# Fitting a minibinder to a strand and helix of an aldo/keto reductase

A phenylalanine stands out among the leucine and valines of one strand in the target, an aldo/keto reductase from *Streptomyces*. That strand and a neighboring helix form the site for a 72-residue minibinder. None of these binders was made or assayed, so every structure and binding effect is a prediction.

Target sequence: MSAQLAVGTYRCRDVAQSVAAALSAGVTWVDTAPNYAFGTAESSLRPLLGACPHVRVSTKVGFVPDSDRRAARAAGVLPYDHDRGHCLTRPYIAWQVARSRARLGRVPDLVFVHNPEHGRPDRTGPACCGC

Starting binder: DPDEVLLTVYAPSVKTLEEAAELAEAILAGLDWSPVDAREEDGTYRFRVIDKNGKPVGELAIVPGEPEPFRR

Predicted structure:
Amino acid sequence: MSAQLAVGTYRCRDVAQSVAAALSAGVTWVDTAPNYAFGTAESSLRPLLGACPHVRVSTKVGFVPDSDRRAARAAGVLPYDHDRGHCLTRPYIAWQVARSRARLGRVPDLVFVHNPEHGRPDRTGPACCGC
Amino acid sequence: DPDEVLLTVYAPSVKTLEEAAELAEAILAGLDWSPVDAREEDGTYRFRVIDKNGKPVGELAIVPGEPEPFRR
């Protein structure tokens, strides 16, 4: 059917509830990111995505969520003195992709690479789906 | 299906096949996969994807474009 019907998870209070409602309404695409919902959005989607293997998912890579900094440093993929909001090194990208795959429970269908020079109004992300 | 695109990556900063290959290596390393047979088709960089045993699993497409409505 339509990959044009999508729901975003940015700034949702209850990601799982909001996305479940959207899927019931015919949405076939879910957009998320590692930092949404204070770092919990991707893992919140895992049961829904497992129940709906036909639903497509997009996520993002390159922005370093505050919630992941300690883990990334412990894994040796983010230097302790790295305080910028994004990291595009090969070790970090590989680690972040692996983390998203584990948290979503599947390989994402689409990945957006964060562009650090685009710091204007696009930082609001996808509209909240009414959480 | 080894001819199916498994993953599409939008990467506005990629301008050459070599840059696309470096990004493909990084992303696929996170999935325990590797890119081979790099090619450029209609402004898109495409790679066959193999698993750690050399078995084909599909394709990766890297698109140097800006569909950014859902990014920071």
């Amino acid at each position: 059917m339509s990959a044009q019907l999508a729901v975003g998870t940015y700034r949702c209070r209850d990601v799982a509830q909001s996305v479940a409602a959207a899927l019931s309404a015919g949405v076939t695409w879910v957009d998320t990111a590692p930092n949404y919902a204070f770092g919990t959005a991707e893992s919140s989607l895992r049961p829904l995505l497992g129940a709906c293997p036909h639903v497509r998912v997009s996520t993002k890579v390159g922005f370093v969520p505050d919630s992941d900094r300690r883990a990334a440093r412990a894994a040796g993929v983010l230097p302790y003195d790295h305080d910028r909001g994004h990291c595009l090194t090969r070790p970090y990208i590989a680690w972040q992709v692996a983390r998203s795959r584990a948290r979503l429970g599947r390989v994402p269908d689409l990945v957006f690479v964060h562009n650090p020079e685009h710091g204007r109004p696009d930082r609001t992300g996808p509209a909240c789906c009414g959480c | 299906d080894p001819d199916e695109v498994l993953l599409t990556v939008y990467a506005p900063s990629v301008k050459t096949l070599e840059e696309a290959a470096e990004l493909a290596e990084a992303i696929l390393a996170g999935l325990d996969w590797s890119p081979v047979d790099a090619r450029e088709e209609d402004g898109t960089y495409r790679f066959r994807v193999i698993d750690k045993n050399g078995k084909p699993v599909g394709e990766l497409a890297i698109v140097p474009g800006e569909p950014e409505p859902f990014r920071r």

In the starting model, binder T8 and Y10 form backbone hydrogen bonds with target D109, V111 and V113, pairing strand with strand. Y10 also rests against the target phenylalanine, F112. Along the binder's first helix, L23, A26, I27 and L31 cover a largely hydrophobic target surface that includes V113, I93, V97 and V107.

Each round mutates the template, meaning the best design so far. Mutations always refer to the binder.

## Round 1: L23R/P69V

L23R/P69V comes out far behind the starting design in the prediction. Binder L23 lies against target V113, whereas P69 has no lasting contact. The variant cannot be placed reliably, but a charge on that hydrophobic surface is a plausible cost.

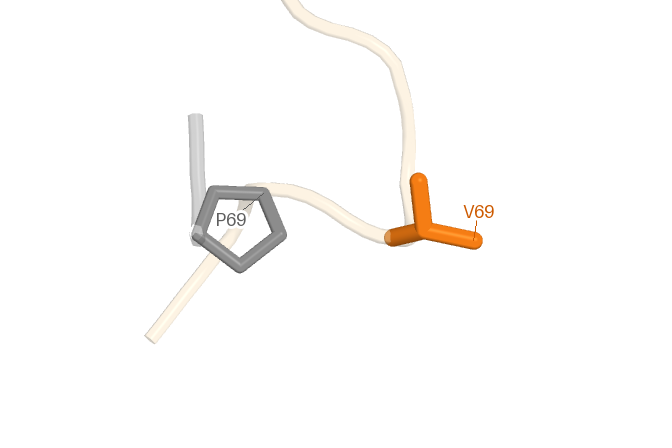
P69V is overlaid on the earlier pose, old side chain gray and new orange, with no target residue (blue in other close-ups) near enough to draw. These views use one predicted model apiece and draw its polar contacts as dashes; the text counts only contacts that most of the models share.

## Round 2: V9W/F70D

V9W/F70D gives a large predicted loss. Binder V9 grazes target V111 and V113, and F70 rests on target D31. No dependable pose emerges; tryptophan might crowd the paired strands, or the new aspartate might repel target D31.

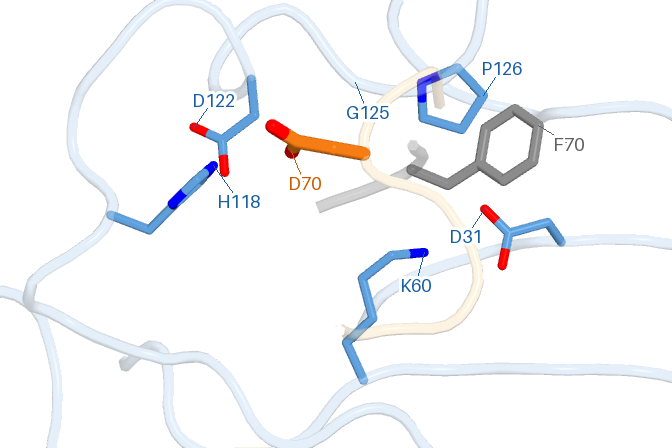
F70D is overlaid on the earlier pose, near target D31, K60 and H118.

## Round 3: T8H/L31V/F70W

With T8H/L31V/F70W, predicted affinity is essentially unchanged, and the template stays. Binder H8 keeps the strand's hydrogen bonds, which use backbone atoms. The shorter V31 retains target R101 and V107 but loses V97, while W70 trades target D31 for W29, L110 and F112. These changes may offset one another.

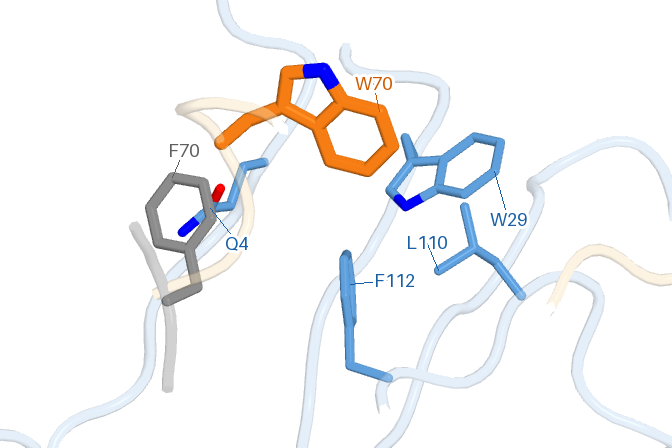
F70W appears with target W29, L110 and F112, the old binder overlaid on the new pose.

## Round 4: L7F/I27W

The calculation strongly disfavors L7F/I27W. In the template, L7 contacts target L110 and V111, and I27 contacts target V97. Both replacements are hydrophobic, so their bulky rings may be the problem, although the variant's placement is too uncertain to tell.

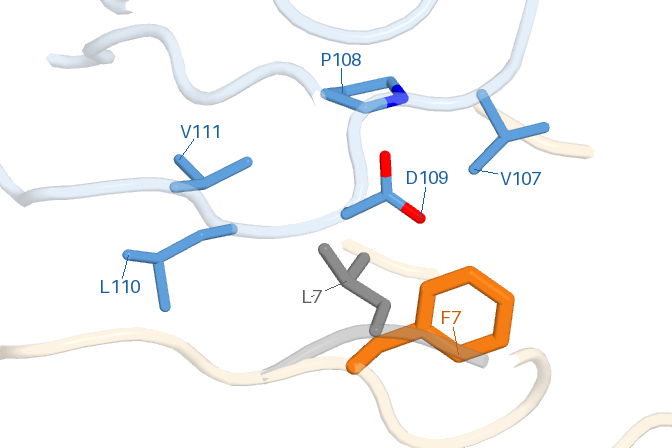
L7F is shown beside target V107 through V111.

## Round 5: I27S/W33Y

Predicted affinity decreases with I27S/W33Y. Binder I27 and W33 originally cover target V97 and V107, respectively, and the new contacts are unresolved. A small, polar serine would probably cover a valine poorly, but the tyrosine may also contribute.

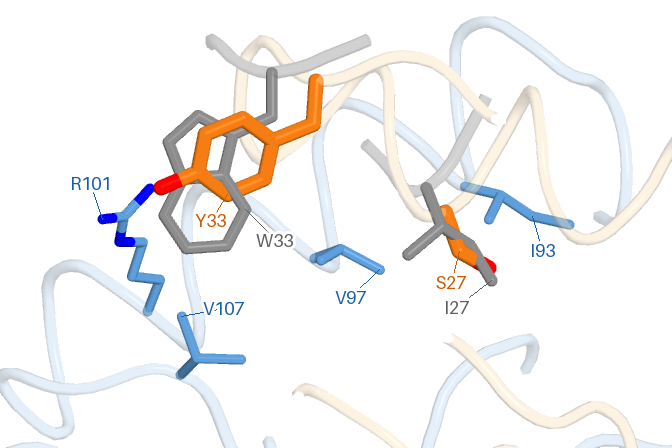
I27S and W33Y are shown with target I93, V97, R101 and V107.

## Round 6: G30A/F70Q

G30A/F70Q brings a large predicted loss. Binder G30 skims target A94, V97 and A98, where even an added methyl group might crowd the helices. Glutamine also removes the ring that meets target D31. Without a reliable pose, either explanation remains open.

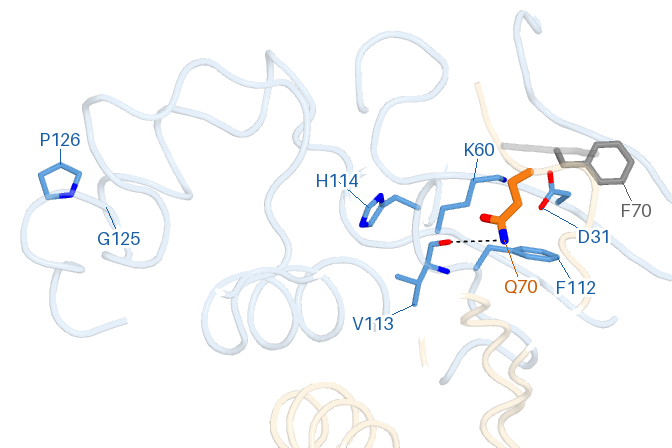
F70Q is shown among target residues including D31, K60 and F112.

## Round 7: S13A/W33V/E66L

S13A/W33V/E66L comes out far ahead in the prediction and becomes the template. Binder S13 gives up a glancing contact with target N115, W33 gives up target V107, and none of the new side chains engages the target steadily. The pose shifts, however, bringing binder T8 against target L110. Better seating may explain the gain, but no single mutation can be credited.

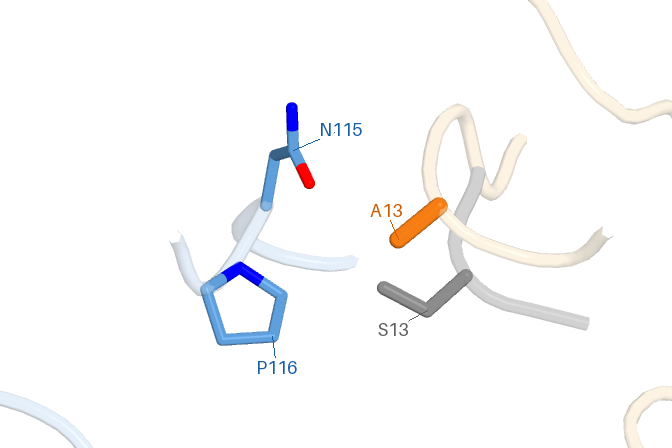
S13A is shown near target N115 and P116.

## Round 8: I27V/T44V

Predicted affinity decreases sharply with I27V/T44V. Binder V27 still meets target V97, as isoleucine does, and position 44 has no stable target contact before or after. The contacts do not explain this loss.

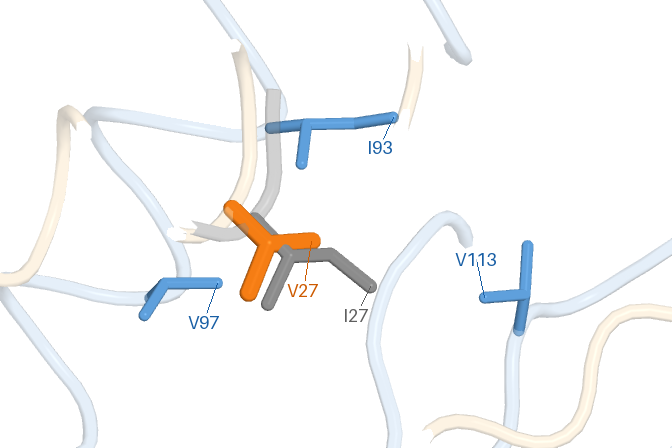
I27V is shown with target I93, V97 and V113.

## Round 9: L7I/N53E

L7I/N53E finishes level with the template in the prediction and is not kept. Binder L7 reaches target D109, L110 and V111, whereas I7 reaches only V111; position 53 stays unengaged. A smaller footprint need not mean weaker predicted binding.

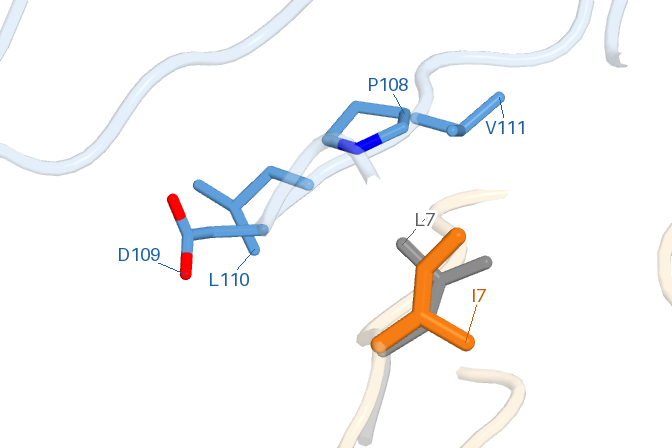
L7I is shown beside target P108 through V111.

## Round 10: T8I/Y10I/I27F

T8I/Y10I/I27F is heavily disfavored by the calculation. The binder adopts a different pose: I8 leaves the target strand, I10 keeps only its backbone bonding to target V111, and F27 abandons target V97 for W29, L110 and F112. Disrupted strand pairing probably contributes, since side chains can influence whether backbones line up.

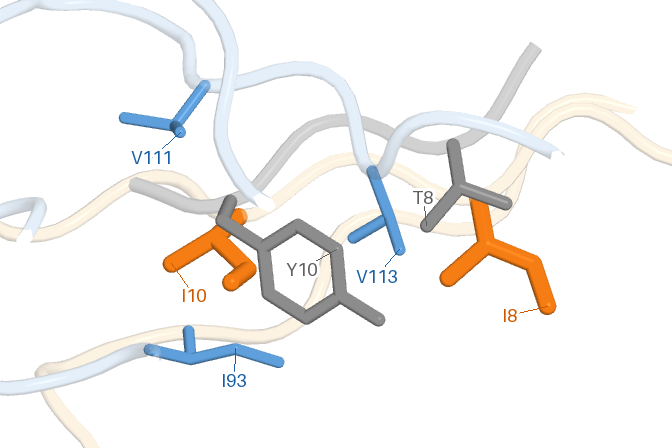
Y10I and T8I appear with target I93, V111 and V113, the old binder overlaid on the new pose.

## Round 11: Y10E/A26V

Y10E/A26V leaves predicted affinity about the same, so the template stands. Binder E10 preserves the backbone bonds and contact with target F112 but loses L110, while V26 adds target A94 to R90 and I93. The pose shifts: binder L6, L66 and F70 reach target V107, L110 and W29, respectively, and L7 releases target D109. The new packing may compensate for the missing ring.

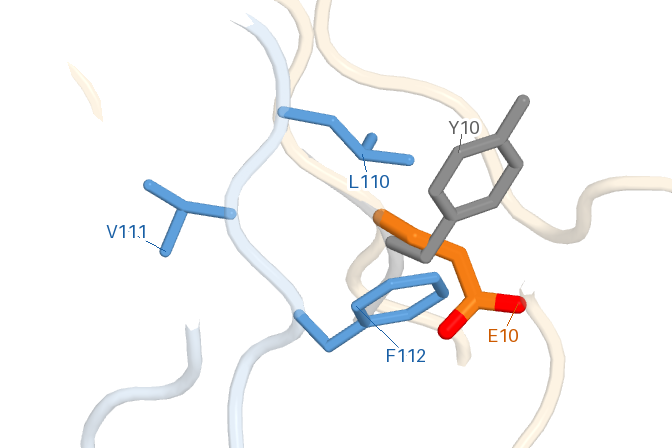
Y10E is shown with target L110, V111 and F112.

## Round 12: L6M/L23A/F70V

A large predicted loss follows L6M/L23A/F70V. In the template, L6 brushes target P108, L23 covers target V113, and F70 now sits on target F112. The variant has no trustworthy placement, but shortening the latter two side chains plausibly removes useful hydrophobic contact.

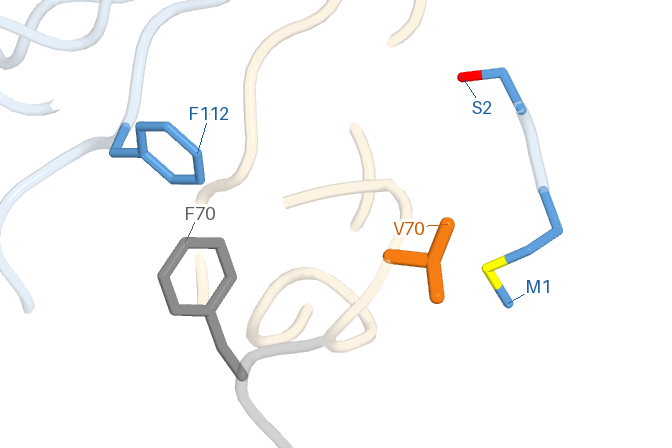
F70V is overlaid on the earlier pose, near target M1, S2 and F112.

## Round 13: E25Q/A29W/L31Y

E25Q/A29W/L31Y falls far behind in the prediction. Glutamine cannot keep binder E25's salt bridge to target R90. Large rings also replace binder A29, close to target R90 and A94, and L31, against target V97, R101 and V107. Lost charge pairing or crowding could be responsible, though the new pose is uncertain.

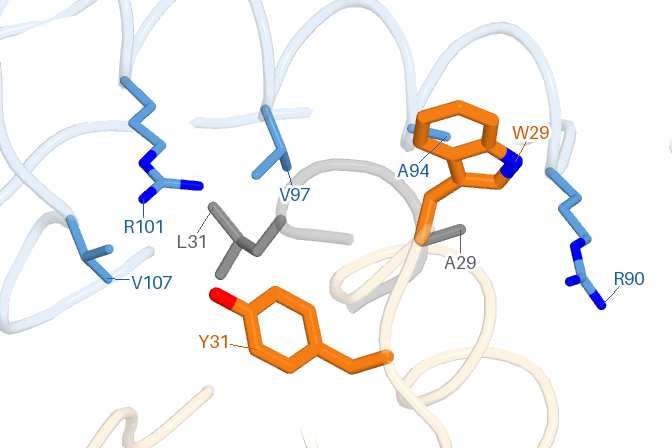
L31Y and A29W are overlaid on the earlier pose, with target R90, A94, V97, R101 and V107.

## Round 14: V9I/E68A

For V9I/E68A, predicted affinity decreases steeply. Binder I9 only grazes target V111 and V113, just as valine does, and position 68 holds no persistent contact in either form. Nothing in these contacts accounts for the result.

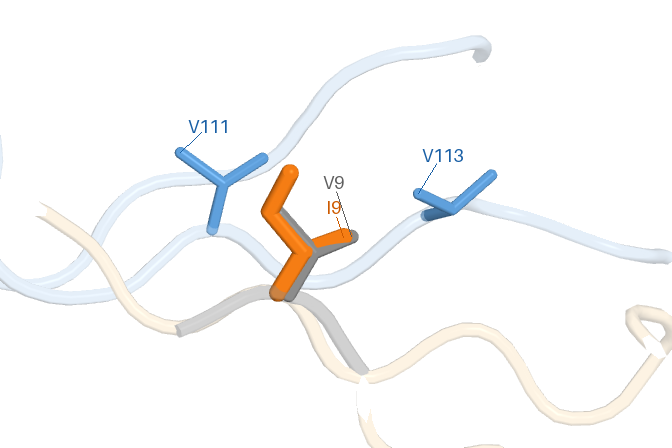
V9I is shown beside target V111 and V113.

## Round 15: L7I/R72Q

L7I/R72Q yields a predicted gain and is carried forward as the template. As the pose shifts, binder position 7 moves from target D109, L110 and V111 to V107, and binder P12 meets target N115. Position 72 remains unengaged. Because L7I brings no gain alongside N53E in round 9, its value may depend on the accompanying mutation, or R72Q may matter indirectly.

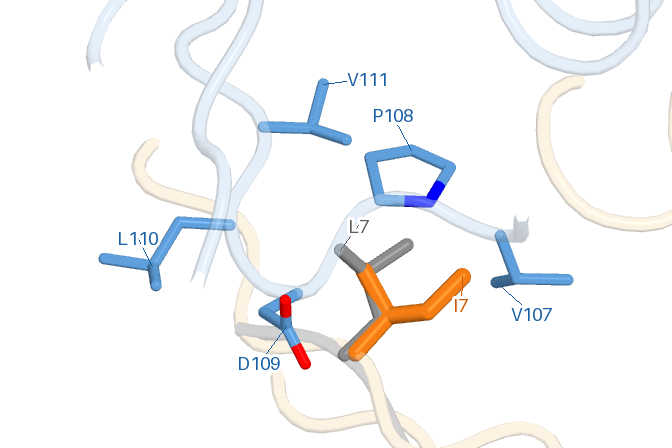
L7I is shown with target V107 through V111.

## Round 16: L6K/I27V

The calculation has no real preference between L6K/I27V and the template, which stays. Binder K6, like leucine, skims target P108 and D109, while V27 loosens from target V97 to a light touch on it and I93. Valine is thus tolerated here, a caution against blaming it alone for round 8.

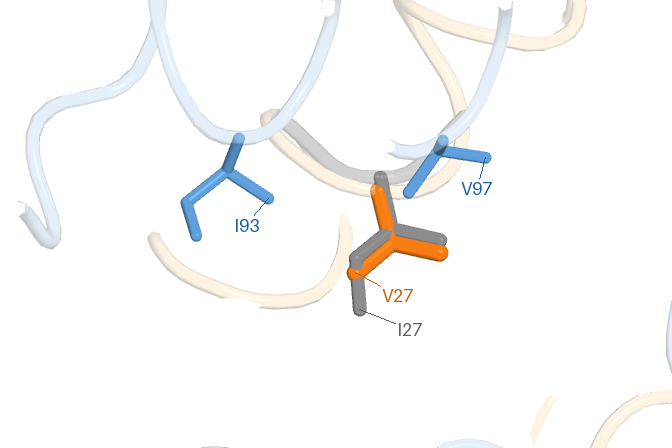
I27V is shown near target I93 and V97.

## Round 17: I7D/V9A

I7D/V9A comes out behind in the prediction. Binder D7 exchanges packing against target V107 for a salt bridge with target R56 and a backbone bond to target D109. A9 no longer brushes target V113, and binder L6 gains target L110 and V111. Polar groups must shed water to pair up, so the new bonds may not repay the lost packing.

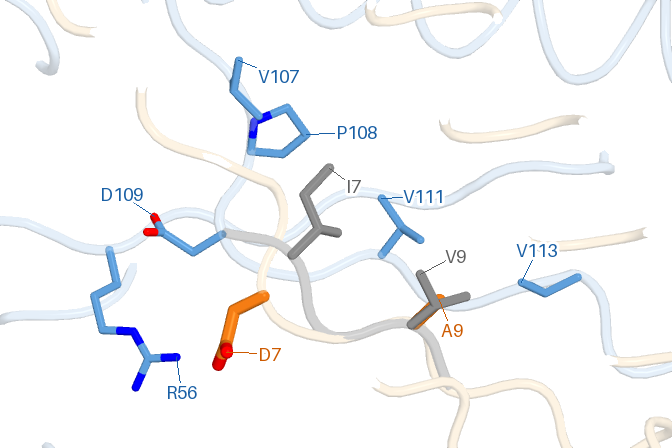
I7D and V9A are shown with target residues including R56, V107, D109 and V111.

## Round 18: I7Q/Y10F/R71K

I7Q/Y10F/R71K produces a predicted loss. Binder F10 keeps the tyrosine's contacts, and position 71 stays unengaged. Q7 leaves target V107 and bonds to the backbone of target D109, which binder T8 releases, while L6 again gains target L110 and V111. This rearrangement around a polar position 7 is a possible cause.

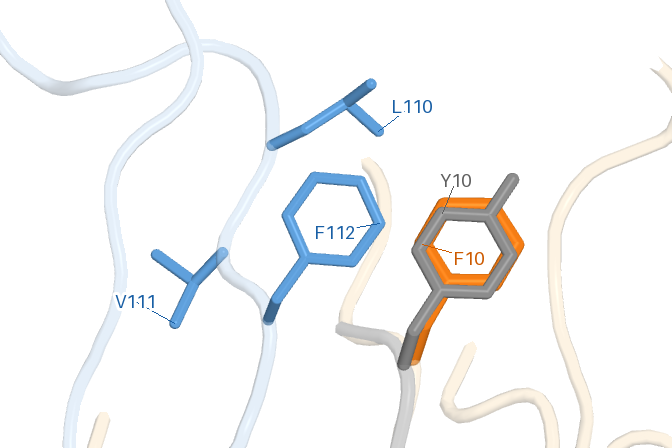
Y10F is shown beside target L110, V111 and F112.

## Round 19: I7L/E68V

I7L/E68V is strongly disfavored by the calculation. The restored leucine contacts target P108 through V111 instead of V107, and binder P12 loses target N115. Position 68 still lacks a steady partner, yet both rounds that replace its glutamate fare badly, hinting at a role the contacts do not reveal.

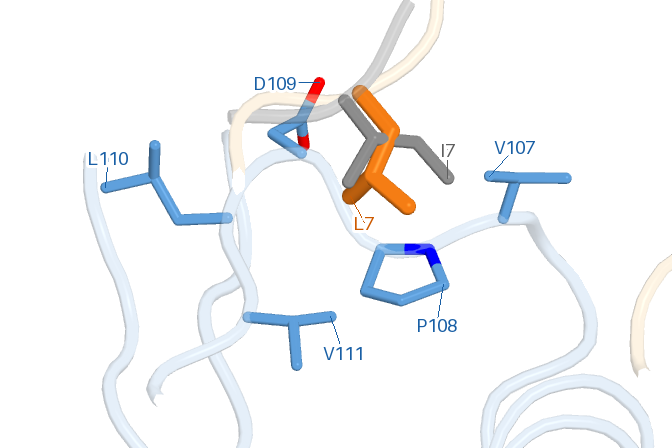
I7L is shown with target V107 through V111.

## The final design and what the target wants

The best design is the round 15 template, which carries L7I/S13A/W33V/E66L/R72Q. It comes out far ahead of the start in the prediction, with a confidently modelled interface.

Final binder: DPDEVLITVYAPAVKTLEEAAELAEAILAGLDVSPVDAREEDGTYRFRVIDKNGKPVGELAIVPGLPEPFRQ

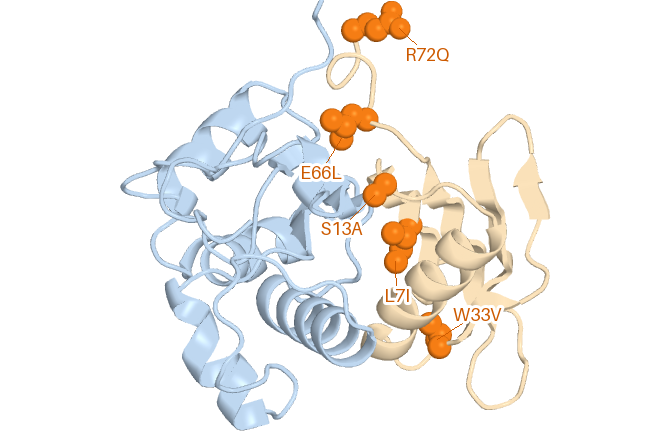
The final complex shows the target in pale blue, the binder in pale orange and the mutated side chains as orange spheres.

The predictions favor a binder strand paired with target D109, V111 and V113 through binder positions 8 and 10. Their side chains can vary when that pairing survives, and the final Y10 also covers target L110 and F112. At binder position 7 they favor an aliphatic residue, with isoleucine reaching target V107 in the best pose. Binder A11, P12 and P67 extend the interface to target V113, N115 and F112.

On the binder helix, the predictions favor moderately sized aliphatic side chains: L23 against target V113, isoleucine or sometimes valine at 27 against target V97, and L31 against target V97, R101 and V107. Alanine or valine at 26 suits target R90 and I93.

They disfavor designs with large rings at binder positions 7, 9, 27, 29 or 31, polar residues at 7, 23 or 27, or replacements of V9, L23, G30 or E68. Since every round combines mutations, these preferences are inferences from the combinations tried.